# Editing a minibinder against a bacterial response regulator

The target is a response regulator from Acidimicrobiia bacterium.

Target sequence: MARLLVCEDSPVIQKLIDMCLQPMGIEIEFHADGAEGLQSALANPPDAMVLDIGLPSMNGWEVLTELRKQPQTKSVPVMVLTAHGRHMVARQADAHEADAALSKPFNPTEFRMAVTRLIEKQAA

Starting minibinder: MSEEQRLLKRILRRMRAIRAEALRKRAELRRRGEEGSPEFREIEELIREYRPLIRFYWRQIYG

Here is the predicted structure of the unmutated complex.
């Protein structure tokens, strides 16, 4: 069973993600704190990660940077979530280190397809 | 009806149900005079955050 690690501090968005992915039969681990999510990924690398950029303490870019430094997690596929907006397009140049990006709110079918592609990328 | 439409409708129904329960809990807290409680604040934030999501998914289905 694939394991997806999600860093998202909103309980409402966490629930939305859970509802979108429920039919896929994947194990989802939620963290509201980016540093805790990072430590969990370092201890037990997931098959893929979803990172909210706007995390309150350690933002998603910082988490991604740390993941890419460590040999056990540097290849873990990562999708970033953004609140979107034109200012976030400039930040997407840095997101070229991310494997995918999606804005909130998101279409559930697009979200499921993106997660599927992340997990398939790891298995390749 | 497509599989995408079925998923959207299922998610919308579940979000509406969650928000409806939160509205009932808010009314209960008001009856008890607990509008200043942390629980009341959490419920109000939940109600507020679900509204634009419900509107977004409703528009994906019907708009």
């Amino acid at each position: 069973m694939a394991r997806l690690l999600v860093c998202e501090d909103s309980p409402v968005i966490q629930k939305l993600i859970d509802m979108c992915l429920q039919p896929m039969g994947i194990e989802i681990e939620f963290h509201a704190d980016g540093a805790e999510g990072l430590q969990s990924a370092l201890a037990n690398p997931p098959d893929a990660m979803v990172l909210d950029i706007g995390l309150p303490s350690m933002n998603g870019w910082e988490v991604l940077t740390e993941l890419r430094k460590q040999p056990q997690t540097k290849s873990v596929p990562v999708m970033v979530l953004t609140a979107h907006g034109r200012h976030m397009v400039a930040r997407q140049a840095d997101a070229h280190e991310a494997d995918a990006a999606l804005s909130k709110p998101f279409n559930p079918t697009e979200f499921r397809m993106a997660v599927t592609r992340l997990i398939e990328k790891q298995a390749a | 009806m497509s599989e995408e439409q079925r998923l959207l409708k299922r998610i919308l129904r579940r979000m509406r149900a969650i928000r409806a329960e939160a509205l009932r809990k808010r009314a209960e807290l008001r009856r008890r005079g607990e509008e200043g409680s942390p629980e009341f604040r959490e419920i109000e934030e939940l109600i507020r955050e679900y509204r634009p999501l419900i509107r977004f998914y409703w528009r994906q289905i019907y708009g």

All structures and changes in binding described here are computational predictions, not experimental observations.

## Q60F

What happens when the binder's Gln60, on helix 2, becomes phenylalanine? The design ranks far worse than the starting sequence, our initial baseline. Gln60 only grazes the target's Asn107, and with Phe60 the model cannot place the binder reliably. A large, nonpolar ring may suit this polar spot poorly.

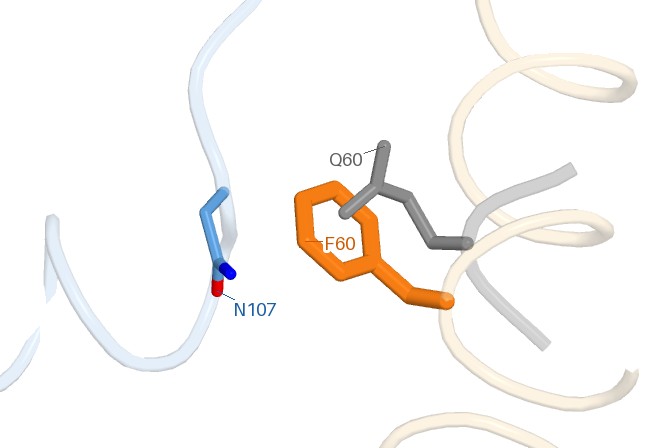
Q60F beside the target's Asn107, with the old side chain in gray, the new one in orange and target residues in blue. The close-ups each come from a single predicted structure, whose polar contacts are dashed; the description keeps to bonds found in a majority of the models.

## I18L

Does swapping isoleucine for its isomer leucine matter on helix 1? It does: I18L ranks better and becomes the baseline.

Ile18 rests against the target's Lys15, while Leu18 only brushes it. Elsewhere, the binder's Ile11 gains contact with target Leu16 and its Gln60 forms a hydrogen bond to Asn107, though its Leu7 loses Arg112. The benefit may come from a small resettling of the whole interface.

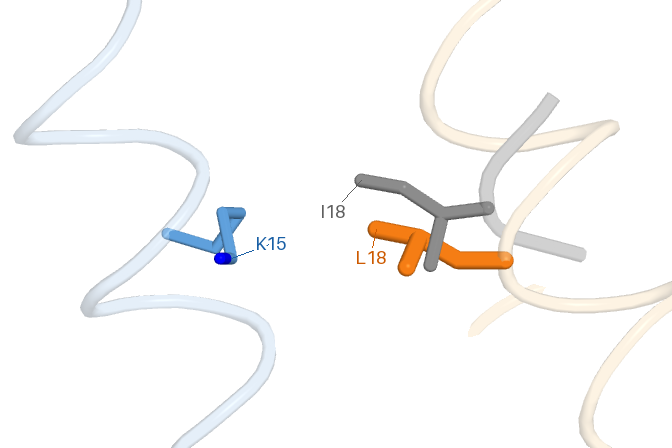
I18L next to the target's Lys15.

## L46M

How does methionine fare in place of Leu46 on helix 2? This design ranks better, and the replacement is carried forward.

Leu46 hardly reaches the target's Pro11 and Val12, whereas Met46 settles against both. The binder's Leu7 also recovers its contact with Arg112. Methionine's flexible, unbranched chain plausibly fits this nonpolar patch more closely than leucine does.

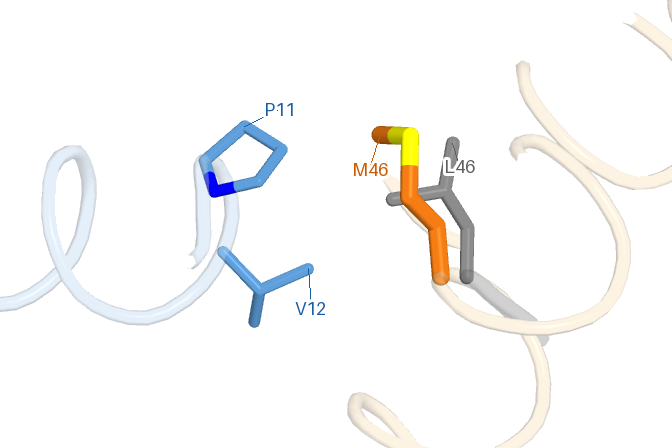
L46M with the target's Pro11 and Val12.

## M46I

Can isoleucine stand in for that methionine? The ranking is about the same, so the baseline keeps Met46. Ile46 covers the target's Pro11 and Val12 just as Met46 does. Branching itself is evidently acceptable, and what seems to count is how well a side chain meets the patch.

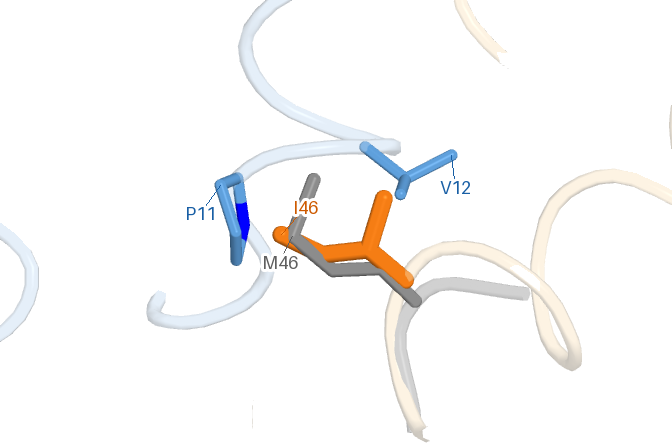
M46I with the target's Pro11 and Val12.

## F56H

What if Phe56, on helix 2, becomes histidine? The design ranks level with the baseline and is not adopted.

Phe56 lies against the target's Pro105 and Phe106. The smaller, more polar His56 keeps only Pro105, and the binder's Leu53 loses touch with Ile13. The lost contacts appear to be worth little in this setting.

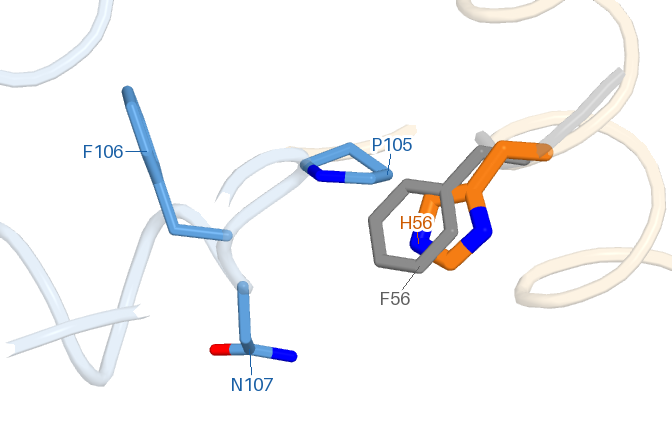
F56H near the target's Pro105, Phe106 and Asn107.

## L18F + E49M + Y50L

How do three hydrophobic replacements across both helices fare together? They rank far worse and are discarded.

In the baseline, the binder's Leu18 meets target Lys15, its Glu49 hydrogen-bonds to Ser10, and both Glu49 and Tyr50 lean on Val12. The variant has no dependable predicted complex. Methionine cannot reproduce glutamate's hydrogen bond, which makes E49M a suspect, but any of the three could contribute.

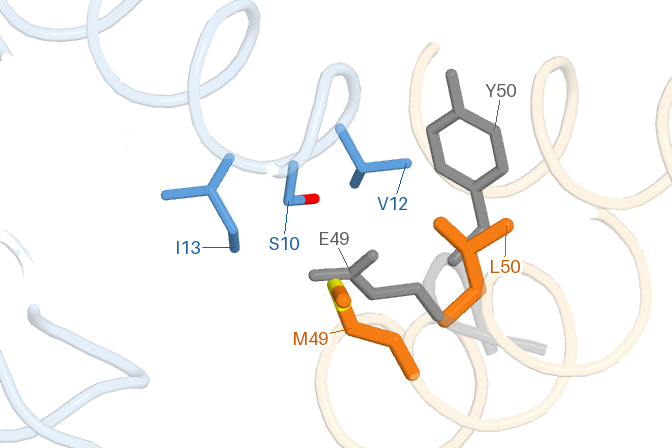
E49M and Y50L beside the target's Ser10, Val12 and Ile13.

## E49F

What does replacing Glu49 alone with phenylalanine do? Again the result ranks far worse, and the baseline stands.

The model finds no convincing way to dock this binder. Phenylalanine could in principle cover the target's Val12, but it adds bulk and has no polar group for the Ser10 hydroxyl. That suggests position 49 needs more than a greasy surface.

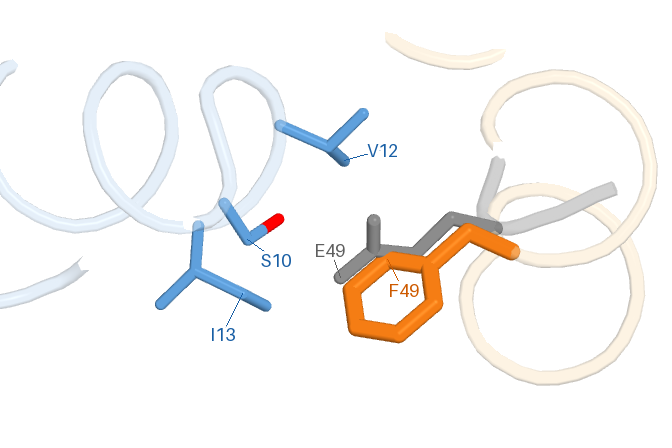
E49F beside the target's Ser10, Val12 and Ile13.

## R14K + E49S + Y57L

What about lysine at position 14 on helix 1, with serine at 49 and leucine at 57 on helix 2? The combination ranks worse and is dropped.

The binder adopts a different pose. Ser49 leaves the target's Ser10 and Val12 for Pro105 and Phe106, hydrogen-bonding to the Pro105 backbone. Leu57 keeps Tyr57's contact with Leu16 but loses Pro108 and the hydrogen bond to the Phe106 backbone. Lys14 has no lasting partner, where Arg14 lay against Met19. Giving up both original polar anchors may let the binder slide, though the replacements cannot be judged separately.

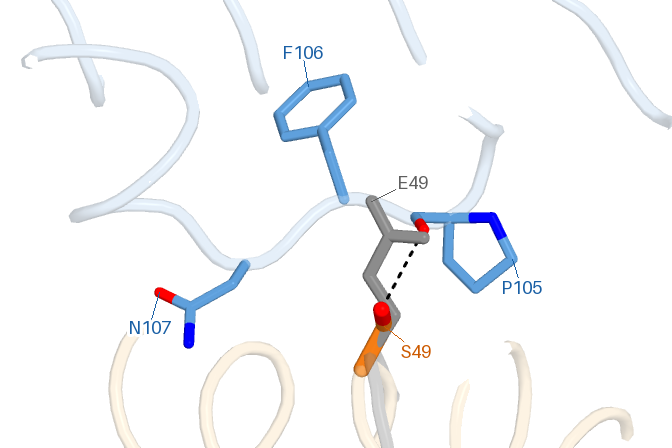
E49S near the target's Pro105, Phe106 and Asn107, with the old binder superimposed on the new pose.

## M46Y

How does an aromatic ring do at position 46? Tyrosine ranks worse, so methionine stays. Tyr46 touches the same target residues, Pro11 and Val12, and the contacts alone do not explain the drop. Since methionine and isoleucine do equally well, the patch may prefer a snug aliphatic side chain to a broad, rigid ring.

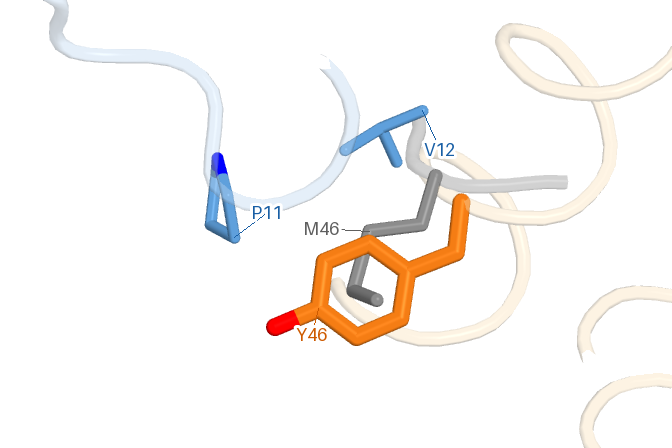
M46Y with the target's Pro11 and Val12.

## L8Q + Y50L + F56L

What follows when Leu8 on helix 1 becomes glutamine and two aromatics on helix 2 become leucine? This trial ranks worse, leaving the baseline unchanged.

Gln8 only skims the target's Asn107 and Pro108, where Leu8 sat firmly on Pro108. Leu50 keeps Val12, and Leu56 keeps Pro105 but not Phe106. The binder's Leu7 also loses Pro108 and its Met46 loses Pro11, while its Glu4 shifts a hydrogen bond from Asn107 to Thr109 and its Arg14 meets Lys15. Thinner nonpolar cover over the target's prolines is a plausible cause, with no single replacement clearly responsible.

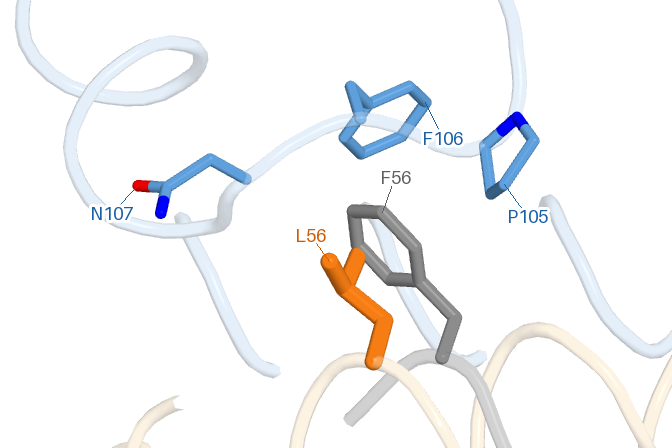
F56L near the target's Pro105, Phe106 and Asn107.

## E4P + R14K + A22T

How do proline, lysine and threonine fare together on helix 1? The trio ranks better, and all three enter the baseline.

Pro4 gives up Glu4's hydrogen bond to the target's Asn107 and lightly touches Thr109. Proline is often tolerated near the start of a helix. Lys14 retains Arg14's contact with Met19 and, although still positive, no longer sits close to the target's Lys15, which may ease repulsion. Position 22 makes no persistent target contact as either alanine or threonine. The credit belongs to the group, particularly as R14K also appeared in a combination that ranked worse.

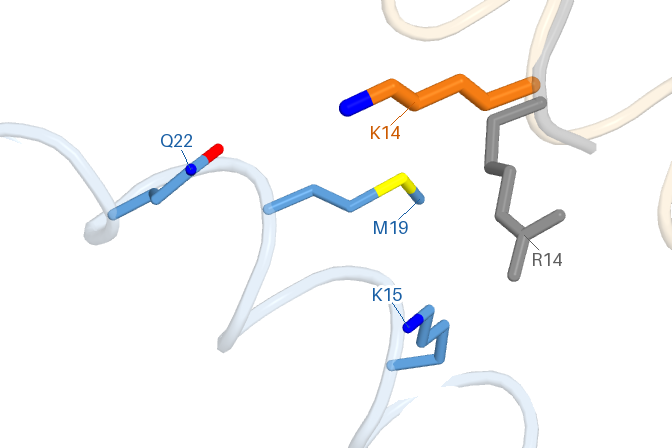
R14K among the target's Lys15, Met19 and Gln22.

## L7F

Does a phenylalanine at position 7, on helix 1, change the picture? The ranking hardly moves, and Leu7 remains in the baseline.

Phe7 keeps leucine's contacts with the target's Pro108 and Arg112 and extends to Cys20 and Thr109. The binder's Ile11 also picks up Met19. There is evidently room for a ring, but broader contact does not by itself improve the prediction.

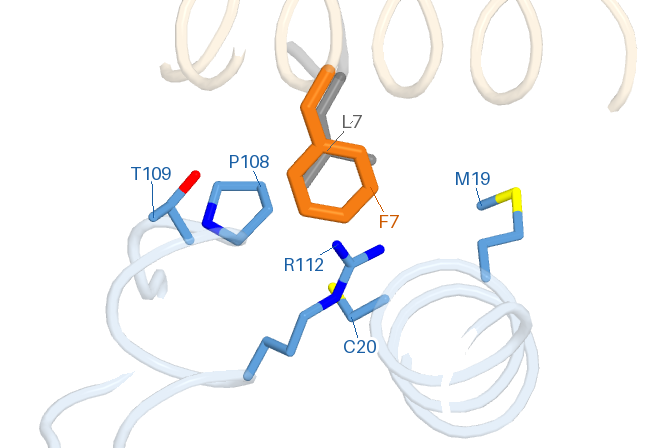
L7F among the target's Met19, Cys20, Pro108, Thr109 and Arg112.

## L7F + F56H

What happens when these two replacements are made at once? Together they rank better, and both are carried forward.

Phe7 again spans the target's Cys20, Pro108, Thr109 and Arg112, and the binder's Ile11 gains Met19. His56 again holds Pro105 without Phe106, and the binder's Leu53 loses Ile13. These are the changes seen separately, so they do not explain the gain. Each replacement was neutral alone, F56H on an earlier baseline, which suggests that their value depends on the surrounding sequence.

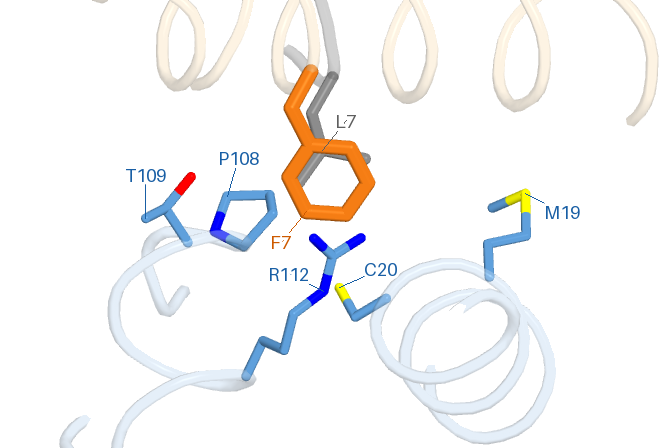
L7F among the target's Met19, Cys20, Pro108, Thr109 and Arg112.

## E49N

Can asparagine, another polar residue, take over from Glu49? E49N ranks far worse and is rejected.

Asn49 still touches the target's Val12, but the hydrogen bond to Ser10 is gone, and the binder's Met15 loses target Met19. Asparagine is shorter than glutamate and uncharged. Together with the other variants at 49, this points to a need for glutamate's reach, its charge, or both.

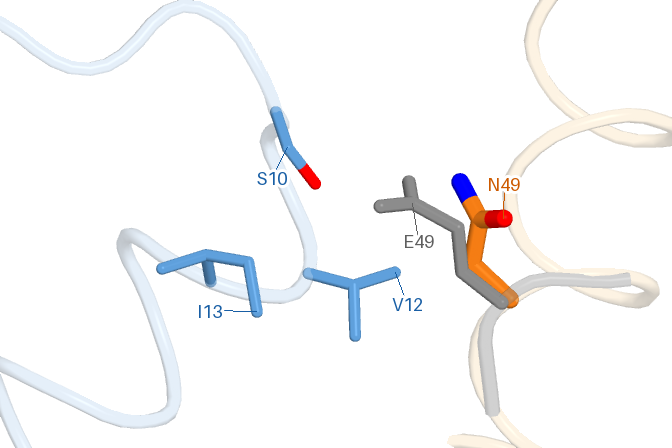
E49N beside the target's Ser10, Val12 and Ile13.

## P4T + I11V + L53N

How does the binder respond to threonine at 4 and valine at 11 on helix 1, plus asparagine at 53 on helix 2? It ranks far worse, and none of them is kept.

In the baseline, Pro4 touches the target's Thr109, Ile11 nestles among Met19, Cys20 and Pro108, and Leu53 lightly meets Val12, Ile13 and Pro105. The variant yields no trustworthy binding arrangement. Valine may underfill its site and asparagine may sit badly among nonpolar neighbors, but this trial cannot separate the effects.

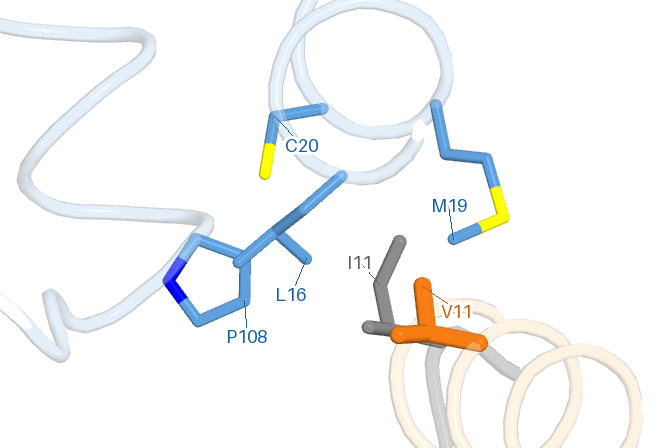
I11V among the target's Leu16, Met19, Cys20 and Pro108.

## F7Y

What does adding a hydroxyl to the binder's Phe7 do? The tyrosine variant ranks far worse, so phenylalanine stays.

Tyr7 forms a hydrogen bond to the backbone of the target's Cys20 and still touches Cys20, Pro108 and Thr109. However, it loses Arg112, and the binder's Pro4 loses Thr109. Accommodating the hydroxyl may displace the ring, and the new bond may not repay the cost of stripping water from a polar group.

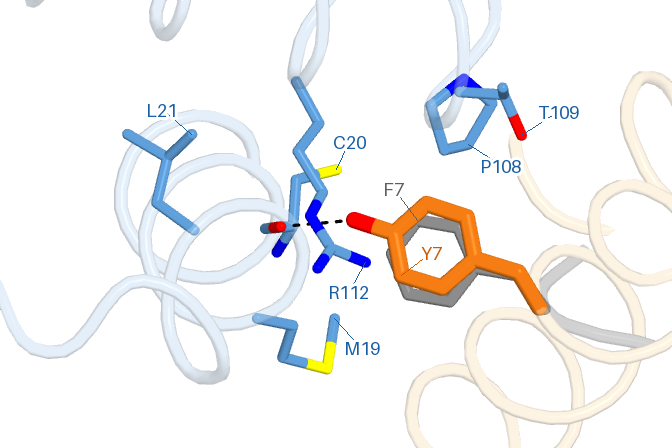
F7Y among the target's Met19, Cys20, Leu21, Pro108, Thr109 and Arg112.

## I11Y

How does tyrosine fare one turn along helix 1, in place of Ile11? It ranks far worse, and the baseline holds.

Tyr11 keeps the target's Met19, Cys20 and Pro108 and adds Leu16, including a hydrogen bond to its backbone. Elsewhere, the binder's Met46 gains Lys15 and its Leu53 gains Pro105. But along helix 1, Pro4 loses Thr109, Phe7 loses Cys20 and Met15 loses Met19. The large ring probably pushes its neighbors away from the target.

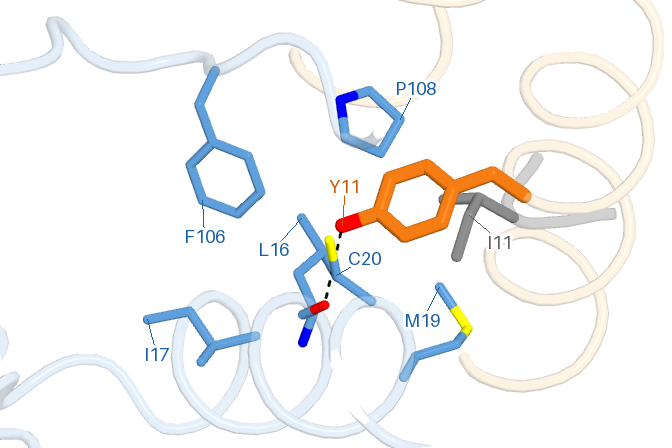
I11Y among the target's Leu16, Ile17, Met19, Cys20, Phe106 and Pro108.

## The resulting design

The best design overall carries E4P + L7F + R14K + I18L + A22T + L46M + F56H. It ranks far better than the start, and its interface is predicted with confidence.

Final sequence: MSEPQRFLKRILRKMRALRAETLRKRAELRRRGEEGSPEFREIEEMIREYRPLIRHYWRQIYG

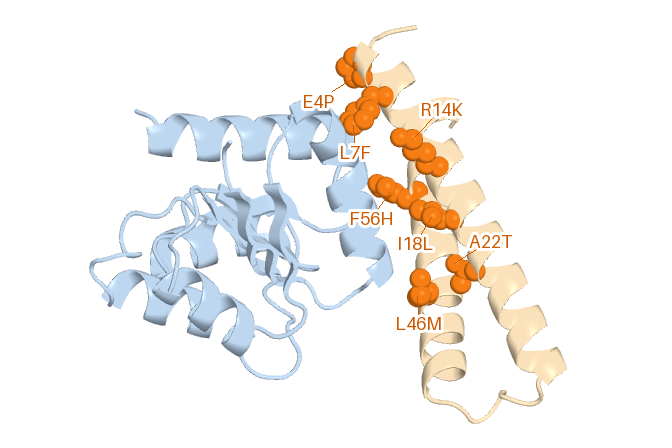
The whole final complex, with the target in pale blue, the binder in pale orange and the side chains that differ from the start as orange spheres.

## What this target wants from a binder

On helix 1, the predictions favor nonpolar side chains over the target's Met19, Cys20 and Pro108. The binder's Phe7, Leu8 and Ile11 cover this area, supported by Lys14, Met15 and Leu18 around Met19 and Pro4 at Thr109. Phe7 helps when paired with His56, while Pro4 and Lys14 are supported only as part of a group.

On helix 2, they most clearly favor glutamate at 49, hydrogen-bonded to the target's Ser10. Every design that replaces it ranks worse. Position 46 suits methionine or isoleucine against Pro11 and Val12. The binder's Tyr50 covers Val12, His56 meets Pro105, and Tyr57 joins contact with Leu16 and Pro108 to a hydrogen bond with the Phe106 backbone. Neither tyrosine is tested alone, so keeping them is a cautious choice.

The predictions disfavor tyrosine at binder positions 7, 11 and 46, and phenylalanine at 49 and 60. An extra hydrogen bond or a wider footprint appears to be a poor trade when it disturbs the fit of neighboring side chains.